# Shaping a minibinder against a Paracoccus permease

The target was a permease from Paracoccus, and the sequence used may represent a single domain of it.

Target sequence: MQEPEIDNGRPDGVLAEGPDGLSLPDLSDLMQAGVAGEGADHQIDPAFLTTRAALEKAWVDYAACDHRAAEAGFATTDAGRAAMAGMDRIQHRIRDIETGLAARPAGNLAELRLKIALLSLDGQLRPEFEAGVLADAMRLLAAREKG

The binder was a helical miniprotein of 92 residues.

Starting sequence: DEDLAEEIDEQLDQLERLAEDPGNIETFLIVFIVAILELLEDDEDDDEEEDELIKEVRKFAEDPEKGDDEVIKKLKEALEELAEAKKKKRRR

Folding the sequences together gives this model.
């Protein structure tokens, strides 16, 4: 048996590893997003909140598609192959959403923290997004220089 | 106040671990800048020491490959001094 921790090429944007119903970012990511949302939701441009919702929905759709693929035997049936093709399409959609998020400038600390949380895996910002997030952080820091 | 102090302590620990690996320079800077922004969030005015820290961080970020243990240590010490000064300002 060789299925202990196989990652079937799932994207790392949102963890979808367990059947416990919360296959969202791990607890540290949720705490960061929760802190930004608790006291600063009115400071966050709705575009960021819409992006968060779209990513969450896409991961839910991915998990449902993965479940259907597993029920159909993955590549052993036409239904399984169709579900696997659906998973691939959802992965591309997630990548597109993440690319758009990475390109959207964060205008304040709350937006920056939410952006970091949505682009992180297991508490670590993914390397392909570091340059853009650093540019956001640097811009916000420069804005503070004169108060 | 206790929540902010715990957050800064956690960030300082993370910065120490990130500083041990040169491949983590960008992540180090991001965490460091977020910590600065959190400390400055409720201030109306930045003083000259805060402006100097901001300039040092930007200088490091422009050429991080020149960043050695001494530059990183200086930056961490400046962040710690900033955090301590903010604690005193809150107390009066």
């Amino acid at each position: 048996m060789q299925e202990p921790e196989i990652d079937n090429g799932r994207p790392d944007g949102v963890l979808a590893e367990g059947p416990d119903g919360l296959s969202l970012p791990d607890l540290s990511d949720l705490m960061q997003a929760g802190v930004a949302g608790e006291g600063a939701d009115h400071q966050i441009d709705p575009a960021f909140l819409t992006t968060r919702a779209a990513l969450e929905k896409a991961w839910v759709d991915y998990a449902a598609c993965d479940h259907r693929a597993a029920e159909a035997g993955f590549a052993t049936t036409d239904a399984g192959r169709a579900a696997m093709a659906g998973m691939d399409r959802i992965q591309h959609r997630i990548r597109d959403i993440e690319t758009g998020l990475a390109a959207r400038p964060a205008g304040n600390l709350a937006e920056l923290r939410l952006k970091i949380a949505l682009l992180s895996l297991d508490g670590q910002l993914r390397p392909e997004f570091e340059a853009g997030v650093l540019a956001d952080a640097m811009r916000l820091l420069a804005a503070r220089e004169k108060g | 106040d206790e929540d902010l102090a715990e957050e800064i302590d956690e960030q300082l620990d993370q910065l120490e671990r990130l500083a041990e690996d040169p491949g983590n320079i960008e992540t180090f800077l991001i965490v460091f800048i977020v910590a600065i922004l959190e400390l400055l969030e409720d201030d109306e005015d930045d003083d000259e020491e805060e402006d100097e820290l901001i300039k040092e961080v930007r200088k490091f970020a422009e050429d991080p490959e020149k960043g050695d243990d001494e530059v990183i240590k200086k930056l961490k010490e400046a962040l710690e001094e900033l955090a301590e000064a903010k604690k005193k300002k809150r107390r009066r």

The site was largely helical, with a hydrophobic surface formed by target L109, V133, L134, A137, M138, L140 and L141, bordered by the charged R113, E130, R144 and E145. Binder helices 2 and 3 lay against this surface, and helix 1 supplied a salt bridge.

All structures and binding outcomes here were predicted by computation, and none came from an assay. Each trial made several swaps in the parent sequence, meaning the best design up to that point, and they were carried forward only if the prediction improved.

## Trial 1: I33V/D51E/V71A

Given I33V/D51E/V71A, predicted binding dropped. On binder helix 2, I33 had packed against target A137, M138 and L141; the shorter valine lost M138, and the binder shifted. Neither E51 on binder helix 3 nor A71 on helix 4 made a lasting contact, so the lost packing seemed the likeliest cause.

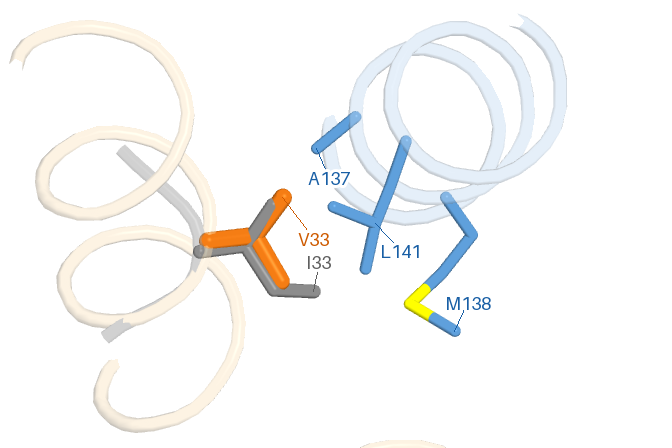
I33V beside target A137, M138 and L141 (blue), with the old side chain gray, the new one orange and the old binder overlaid on the new pose. In every panel, a dashed line is a polar contact in that particular model; only those that persist from model to model count as bonds in the text.

## Trial 2: E6K/Q14F

With E6K/Q14F, the modelled interaction was essentially undisturbed. Neither helix 1 position had engaged the target steadily, and K6 still did not. The new phenylalanine reached target P25, L27 and L30, while binder I30 and V34 gained packing and E26 lost some. The added contacts brought no clear advantage.

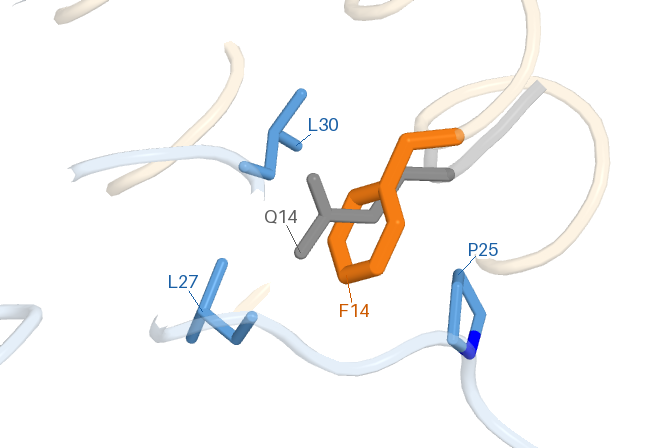
Q14F near target P25, L27 and L30, with the old binder overlaid on the new pose.

## Trial 3: E7L/I54V

The binder bearing E7L/I54V underperformed the parent sequence in the prediction. On helix 1, position 7 traded a salt bridge with target R113 for packing against target L30. On helix 3, the smaller V54 still met target L141 and E145, but the binder moved and its I33 lost target M138. Either swap could have been responsible.

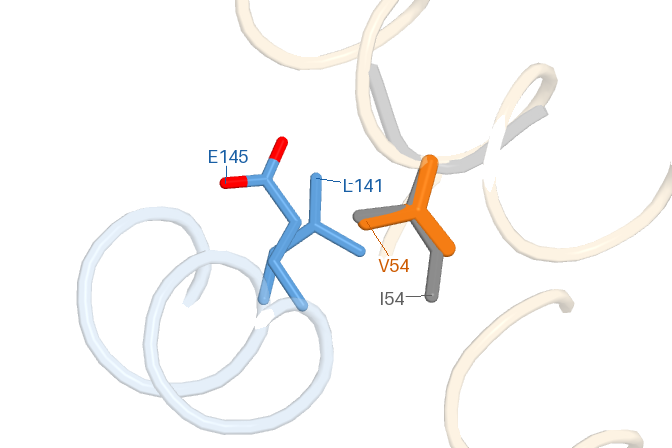
I54V near target L141 and E145, with the old binder overlaid on the new pose.

## Trial 4: E26I/E38A

When E26I/E38A was introduced, the prediction showed steady binding. On helix 2, I26 kept its packing against target E130 and L134 while removing a negative charge close to E130. A38 gave up the salt bridge to target R113, and the pose shifted. The effects may have cancelled, or both may have been small.

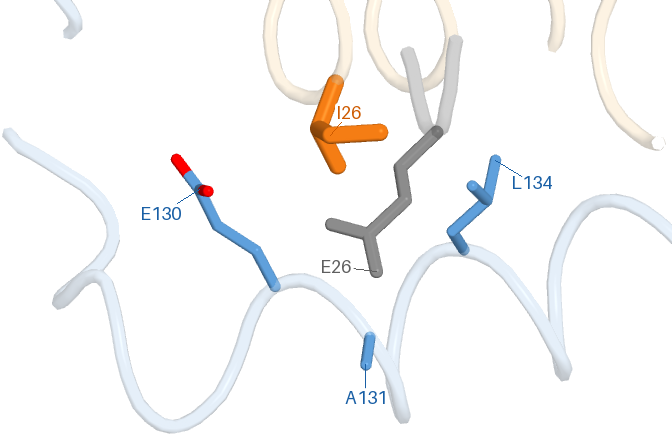
E26I beside target E130, A131 and L134.

## Trial 5: D51E/R58A

Upon D51E/R58A, the complex was predicted to form less readily. On binder helix 3, R58 had rested against target M138 and paired its charge with target E145; alanine did neither. Because binder D51 had only grazed the target, losing the arginine was the more plausible cause.

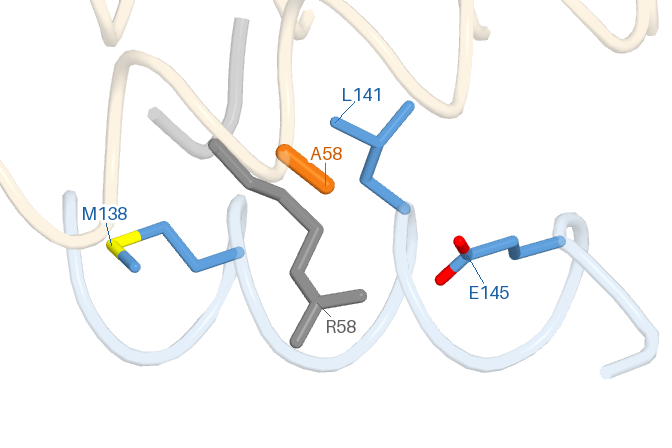
R58A near target M138, L141 and E145.

## Trial 6: D13A/Q14F/T27V

Relative to the parent sequence, D13A/Q14F/T27V was predicted to be neutral for binding. Binder F14 again met target P25, L27 and L30, and position 13 stayed out of contact. On helix 2, V27 replaced a hydrogen bond to target E130 with packing, suggesting that the bond was dispensable in this combination.

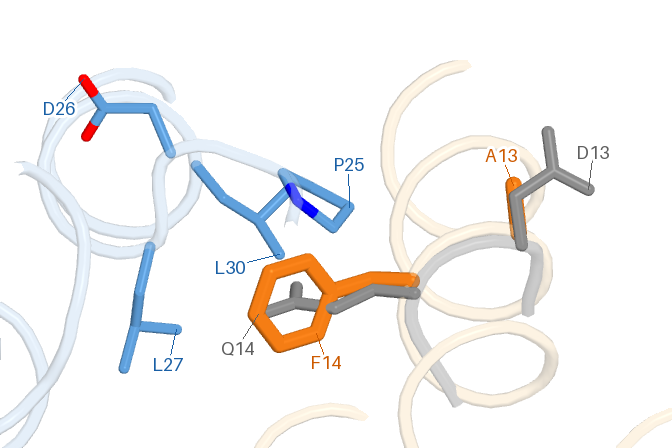
Q14F and D13A near target P25, D26, L27 and L30, with the old binder overlaid on the new pose.

## Trial 7: E7D/L29M

Given E7D/L29M, computed binding fell. Aspartate kept the charge at binder position 7 but lost the bridge to target R113, presumably for lack of reach. On helix 2, the flexible M29 only brushed target L134, where leucine had packed, and binder E38 lost target L109. No new contact replaced these losses.

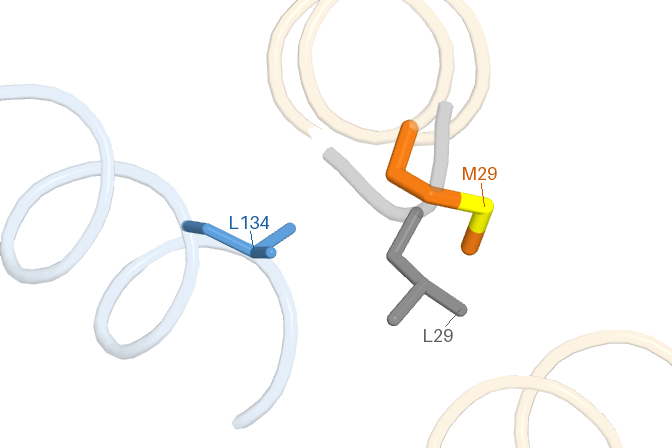
L29M beside target L134.

## Trial 8: E26L/D51S

E26L/D51S left the predicted interaction much as it was. Binder L26 packed against target E130 but no longer L134, while S51 made no lasting contact. For a second time, a design without the like charge near target E130 showed no net gain, suggesting that this repulsion cost little.

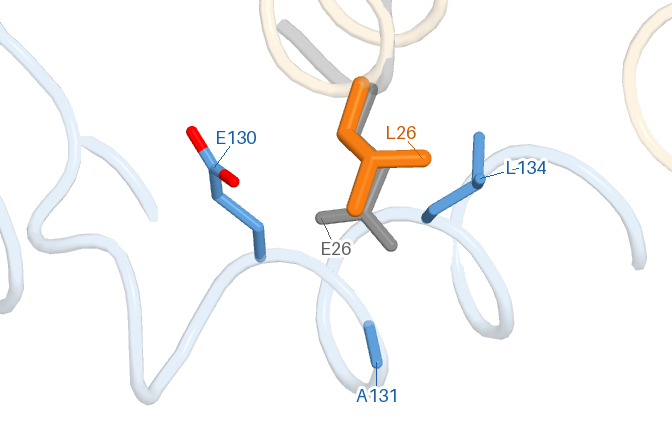
E26L beside target E130, A131 and L134.

## Trial 9: T27R/L37I

The binder bearing T27R/L37I was predicted to underperform the parent sequence. R27 formed a salt bridge with target E130, and I37, further along helix 2, retained leucine's contacts with target L109 and L140. The contacts did not explain the decline.

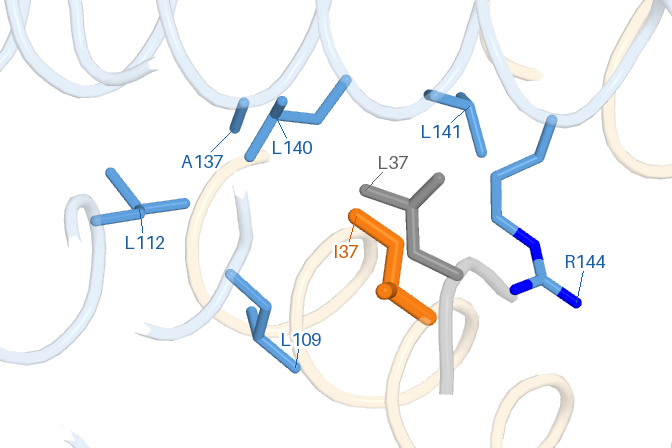
L37I among target L109, L112, A137, L140, L141 and R144.

## Trial 10: L37G/I54F

Introducing L37G/I54F gave far looser predicted binding, and the binder could not be placed reliably. Its L37 had packed against target L109 and L140, and its I54 against target L141 and E145. Glycine removes the side chain and tends to destabilize helices, while phenylalanine adds a rigid ring, so either a cavity or crowding could have contributed.

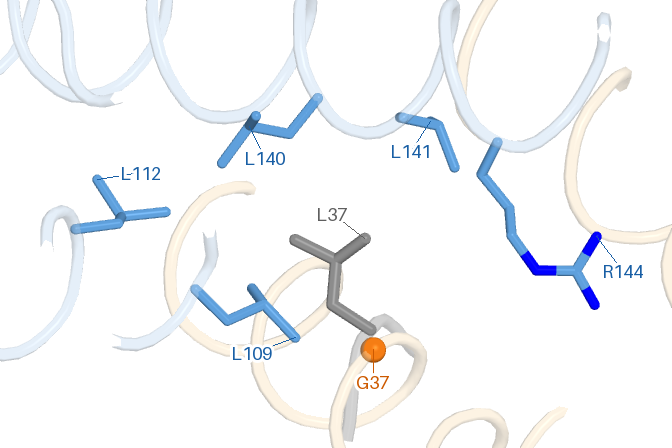
L37G with target L109, L112, L140, L141 and R144.

## Trial 11: L29Y/L40Y/V57L

Upon L29Y/L40Y/V57L, the modelled complex formed less readily. On helix 2, Y40 preserved the packing and backbone hydrogen bond with target R144. However, the pose shifted, Y29 largely lost target L134, and L57 on helix 3 largely lost target L141. The bigger side chains at binder positions 29 and 57 apparently fitted less well.

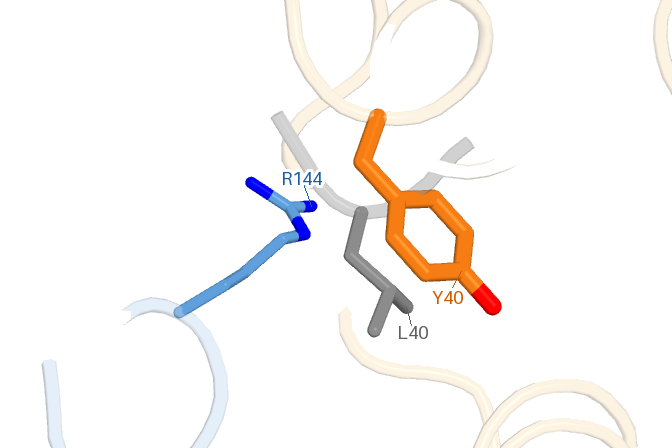
L40Y beside target R144.

## Trial 12: E7K/L37Q

E7K/L37Q was predicted to be severely detrimental to binding, and no dependable pose emerged. Lysine put a positive charge where binder E7 had paired with target R113. Glutamine put a polar amide where binder L37 had met target L109 and L140. Charge repulsion and the cost of burying a polar group were both plausible explanations.

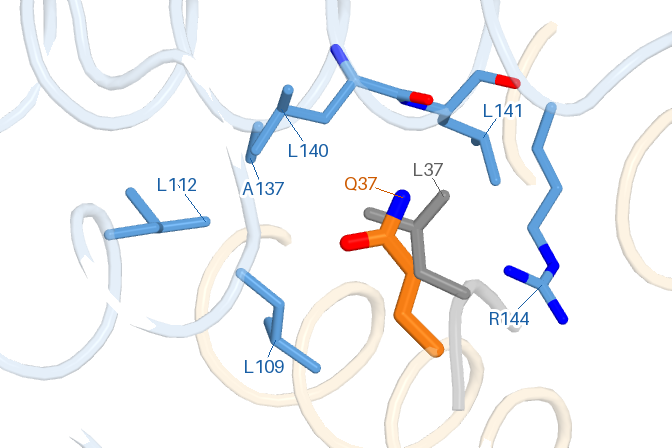
L37Q with target L109, L112, A137, L140, L141 and R144.

## Trial 13: I33L/D43Q/I54N

Given I33L/D43Q/I54N, predicted binding dropped sharply, leaving the binder's position uncertain. Its I33 and I54 had both packed against target L141, whereas its loop residue D43 had only skimmed target R144. Altered branching at position 33 and polarity at 54 may have disrupted the hydrophobic face, though their effects could not be separated.

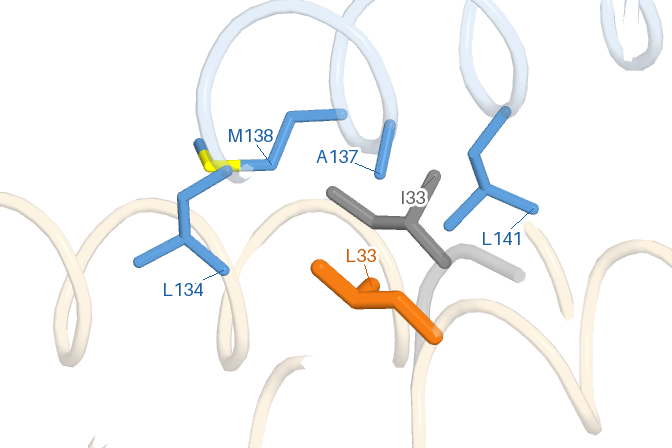
I33L with target L134, A137, M138 and L141.

## Trial 14: E41R/A61L

Due to E41R/A61L, the modelled interaction was badly undermined, with no trustworthy arrangement of the chains. On binder helix 3, A61 had sat against target M138, possibly with no room for leucine. On helix 2, E41 had hardly reached target L109, but reversing its charge might have been unfavorable near the target's arginines.

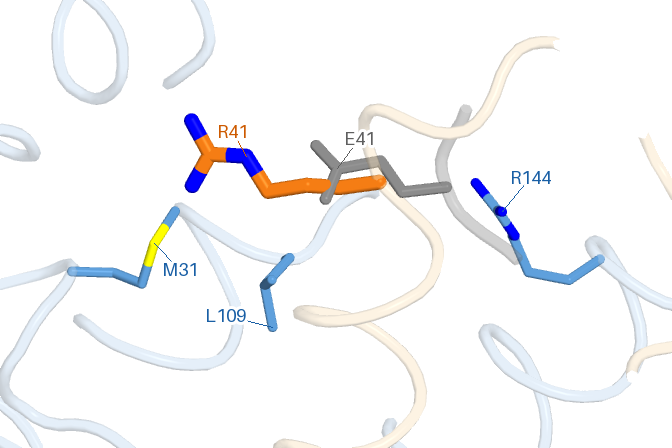
E41R with target M31, L109 and R144.

## Trial 15: D46S/E50Q

In the prediction, the binder bearing D46S/E50Q performed like the parent sequence. Serine removed the salt bridge between binder loop residue D46 and target R144, while position 50 on helix 3 had no stable contact before or after. The bridge appeared to contribute little, as is common for charge pairs exposed to water.

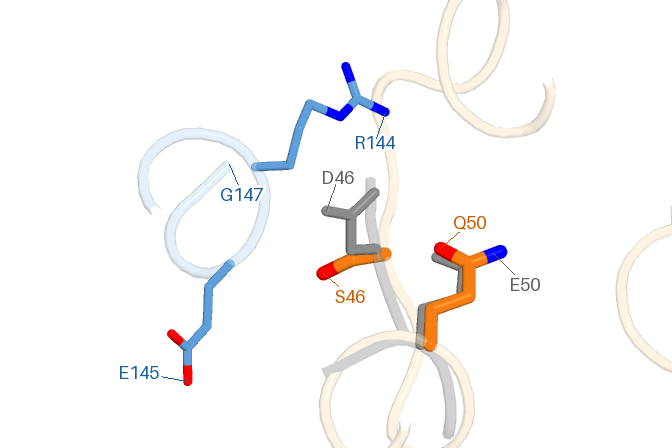
D46S and E50Q near target R144, E145 and G147.

## Trial 16: I30L/V34A/L40V

When I30L/V34A/L40V was introduced, computed binding became much looser and the pose unreliable. All three swaps lay on binder helix 2, where I30 had packed against target E130, V133 and L134, V34 had grazed target L109, L112 and I116, and L40 had held target R144. Reshaping and shrinking this row together probably spoiled its fit.

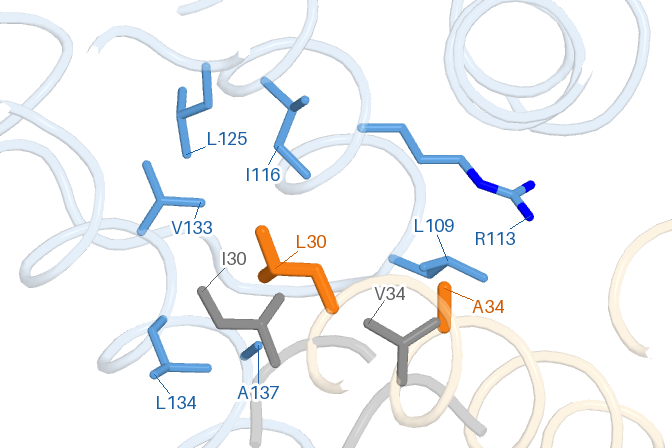
I30L and V34A with target L109, R113, I116, L125, V133, L134 and A137.

## Trial 17: E7I/Q11S/T27V

Upon E7I/Q11S/T27V, the complex was predicted to form more readily, and this design became the parent sequence. On helix 1, I7 exchanged the bridge to target R113 for packing against target D29 and L30, and S11 lightly touched target D26. V27 again packed against target E130. The binder shifted, bringing its L18, V31 and L37 against target L22, L27 and L141, respectively.

Broader hydrophobic packing may have outweighed the lost polar bonds. No single swap could take the credit, however: T27V had appeared in a neutral trial, and the similar E7L in an unfavorable one.

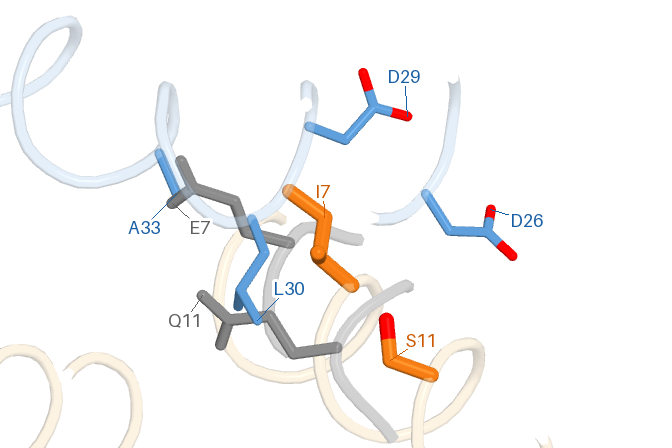
E7I and Q11S near target D26, D29, L30 and A33, with the old binder overlaid on the new pose.

## Trial 18: L29W/D42N

Relative to the new parent sequence, L29W/D42N was predicted to be detrimental to binding. The bulky W29 scarcely met target L134, where leucine had packed, and binder loop position 42 remained out of contact. The pose changed, moving binder L18 from target L22 to P25. Like methionine and tyrosine, tryptophan seemed a poorer fit at position 29.

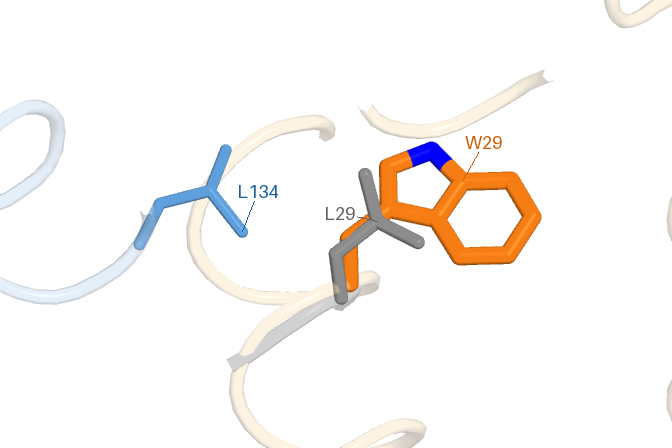
L29W beside target L134.

## Trial 19: R17E/E41Y

Given R17E/E41Y, predicted binding rose, and both swaps were kept. On helix 1, R17 had made no lasting contact, whereas E17 packed against target L22. On helix 2, E41 had only brushed target L109, whereas the longer Y41 formed a hydrogen bond with target Q43. Either new contact, or both, may have helped.

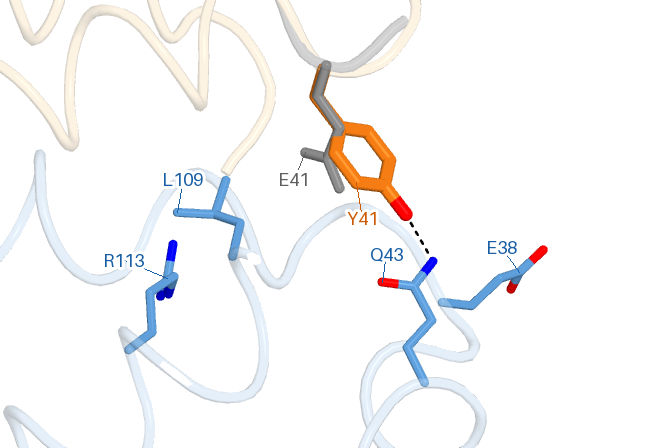
E41Y near target E38, Q43, L109 and R113.

## The resulting design

The best design overall carried E7I/Q11S/R17E/T27V/E41Y. It was predicted to bind better than the starting design, and its interface was modelled with confidence.

Final sequence: DEDLAEIIDESLDQLEELAEDPGNIEVFLIVFIVAILELLYDDEDDDEEEDELIKEVRKFAEDPEKGDDEVIKKLKEALEELAEAKKKKRRR

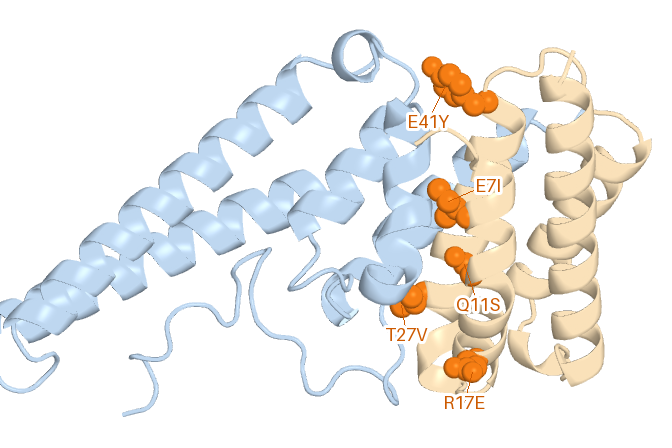
The whole final complex, with the target pale blue, the binder pale orange and side chains that differ from the start as orange spheres.

## What this target wants from a binder

The predictions favored a closely fitted aliphatic face. On binder helix 2, L29, I30, I33 and L37 covered the target's hydrophobic surface from V133 to L141, together with L109, and L40 met target R144. On helix 3, I54 and V57 packed against target L141, the small A61 sat against target M138, and R58 supplied both packing and a positive partner for target E145.

Around this core, the favored combinations placed isoleucine at binder position 7 against target L30, serine at 11 and valine at 27, then added glutamate at 17 against target L22 and a hydrogen-bonding tyrosine at 41 toward target Q43. Because these swaps came in groups, their individual worth remained uncertain.

The predictions argued against shrinking, enlarging, rebranching or making polar the core side chains, since every design that altered one fared worse, though always alongside other swaps. Positive charges at binder positions 7 and 41 also appeared only in much poorer designs. Combinations that added a ring at binder position 14, or removed the charge at 26 or 46, left predicted binding about level.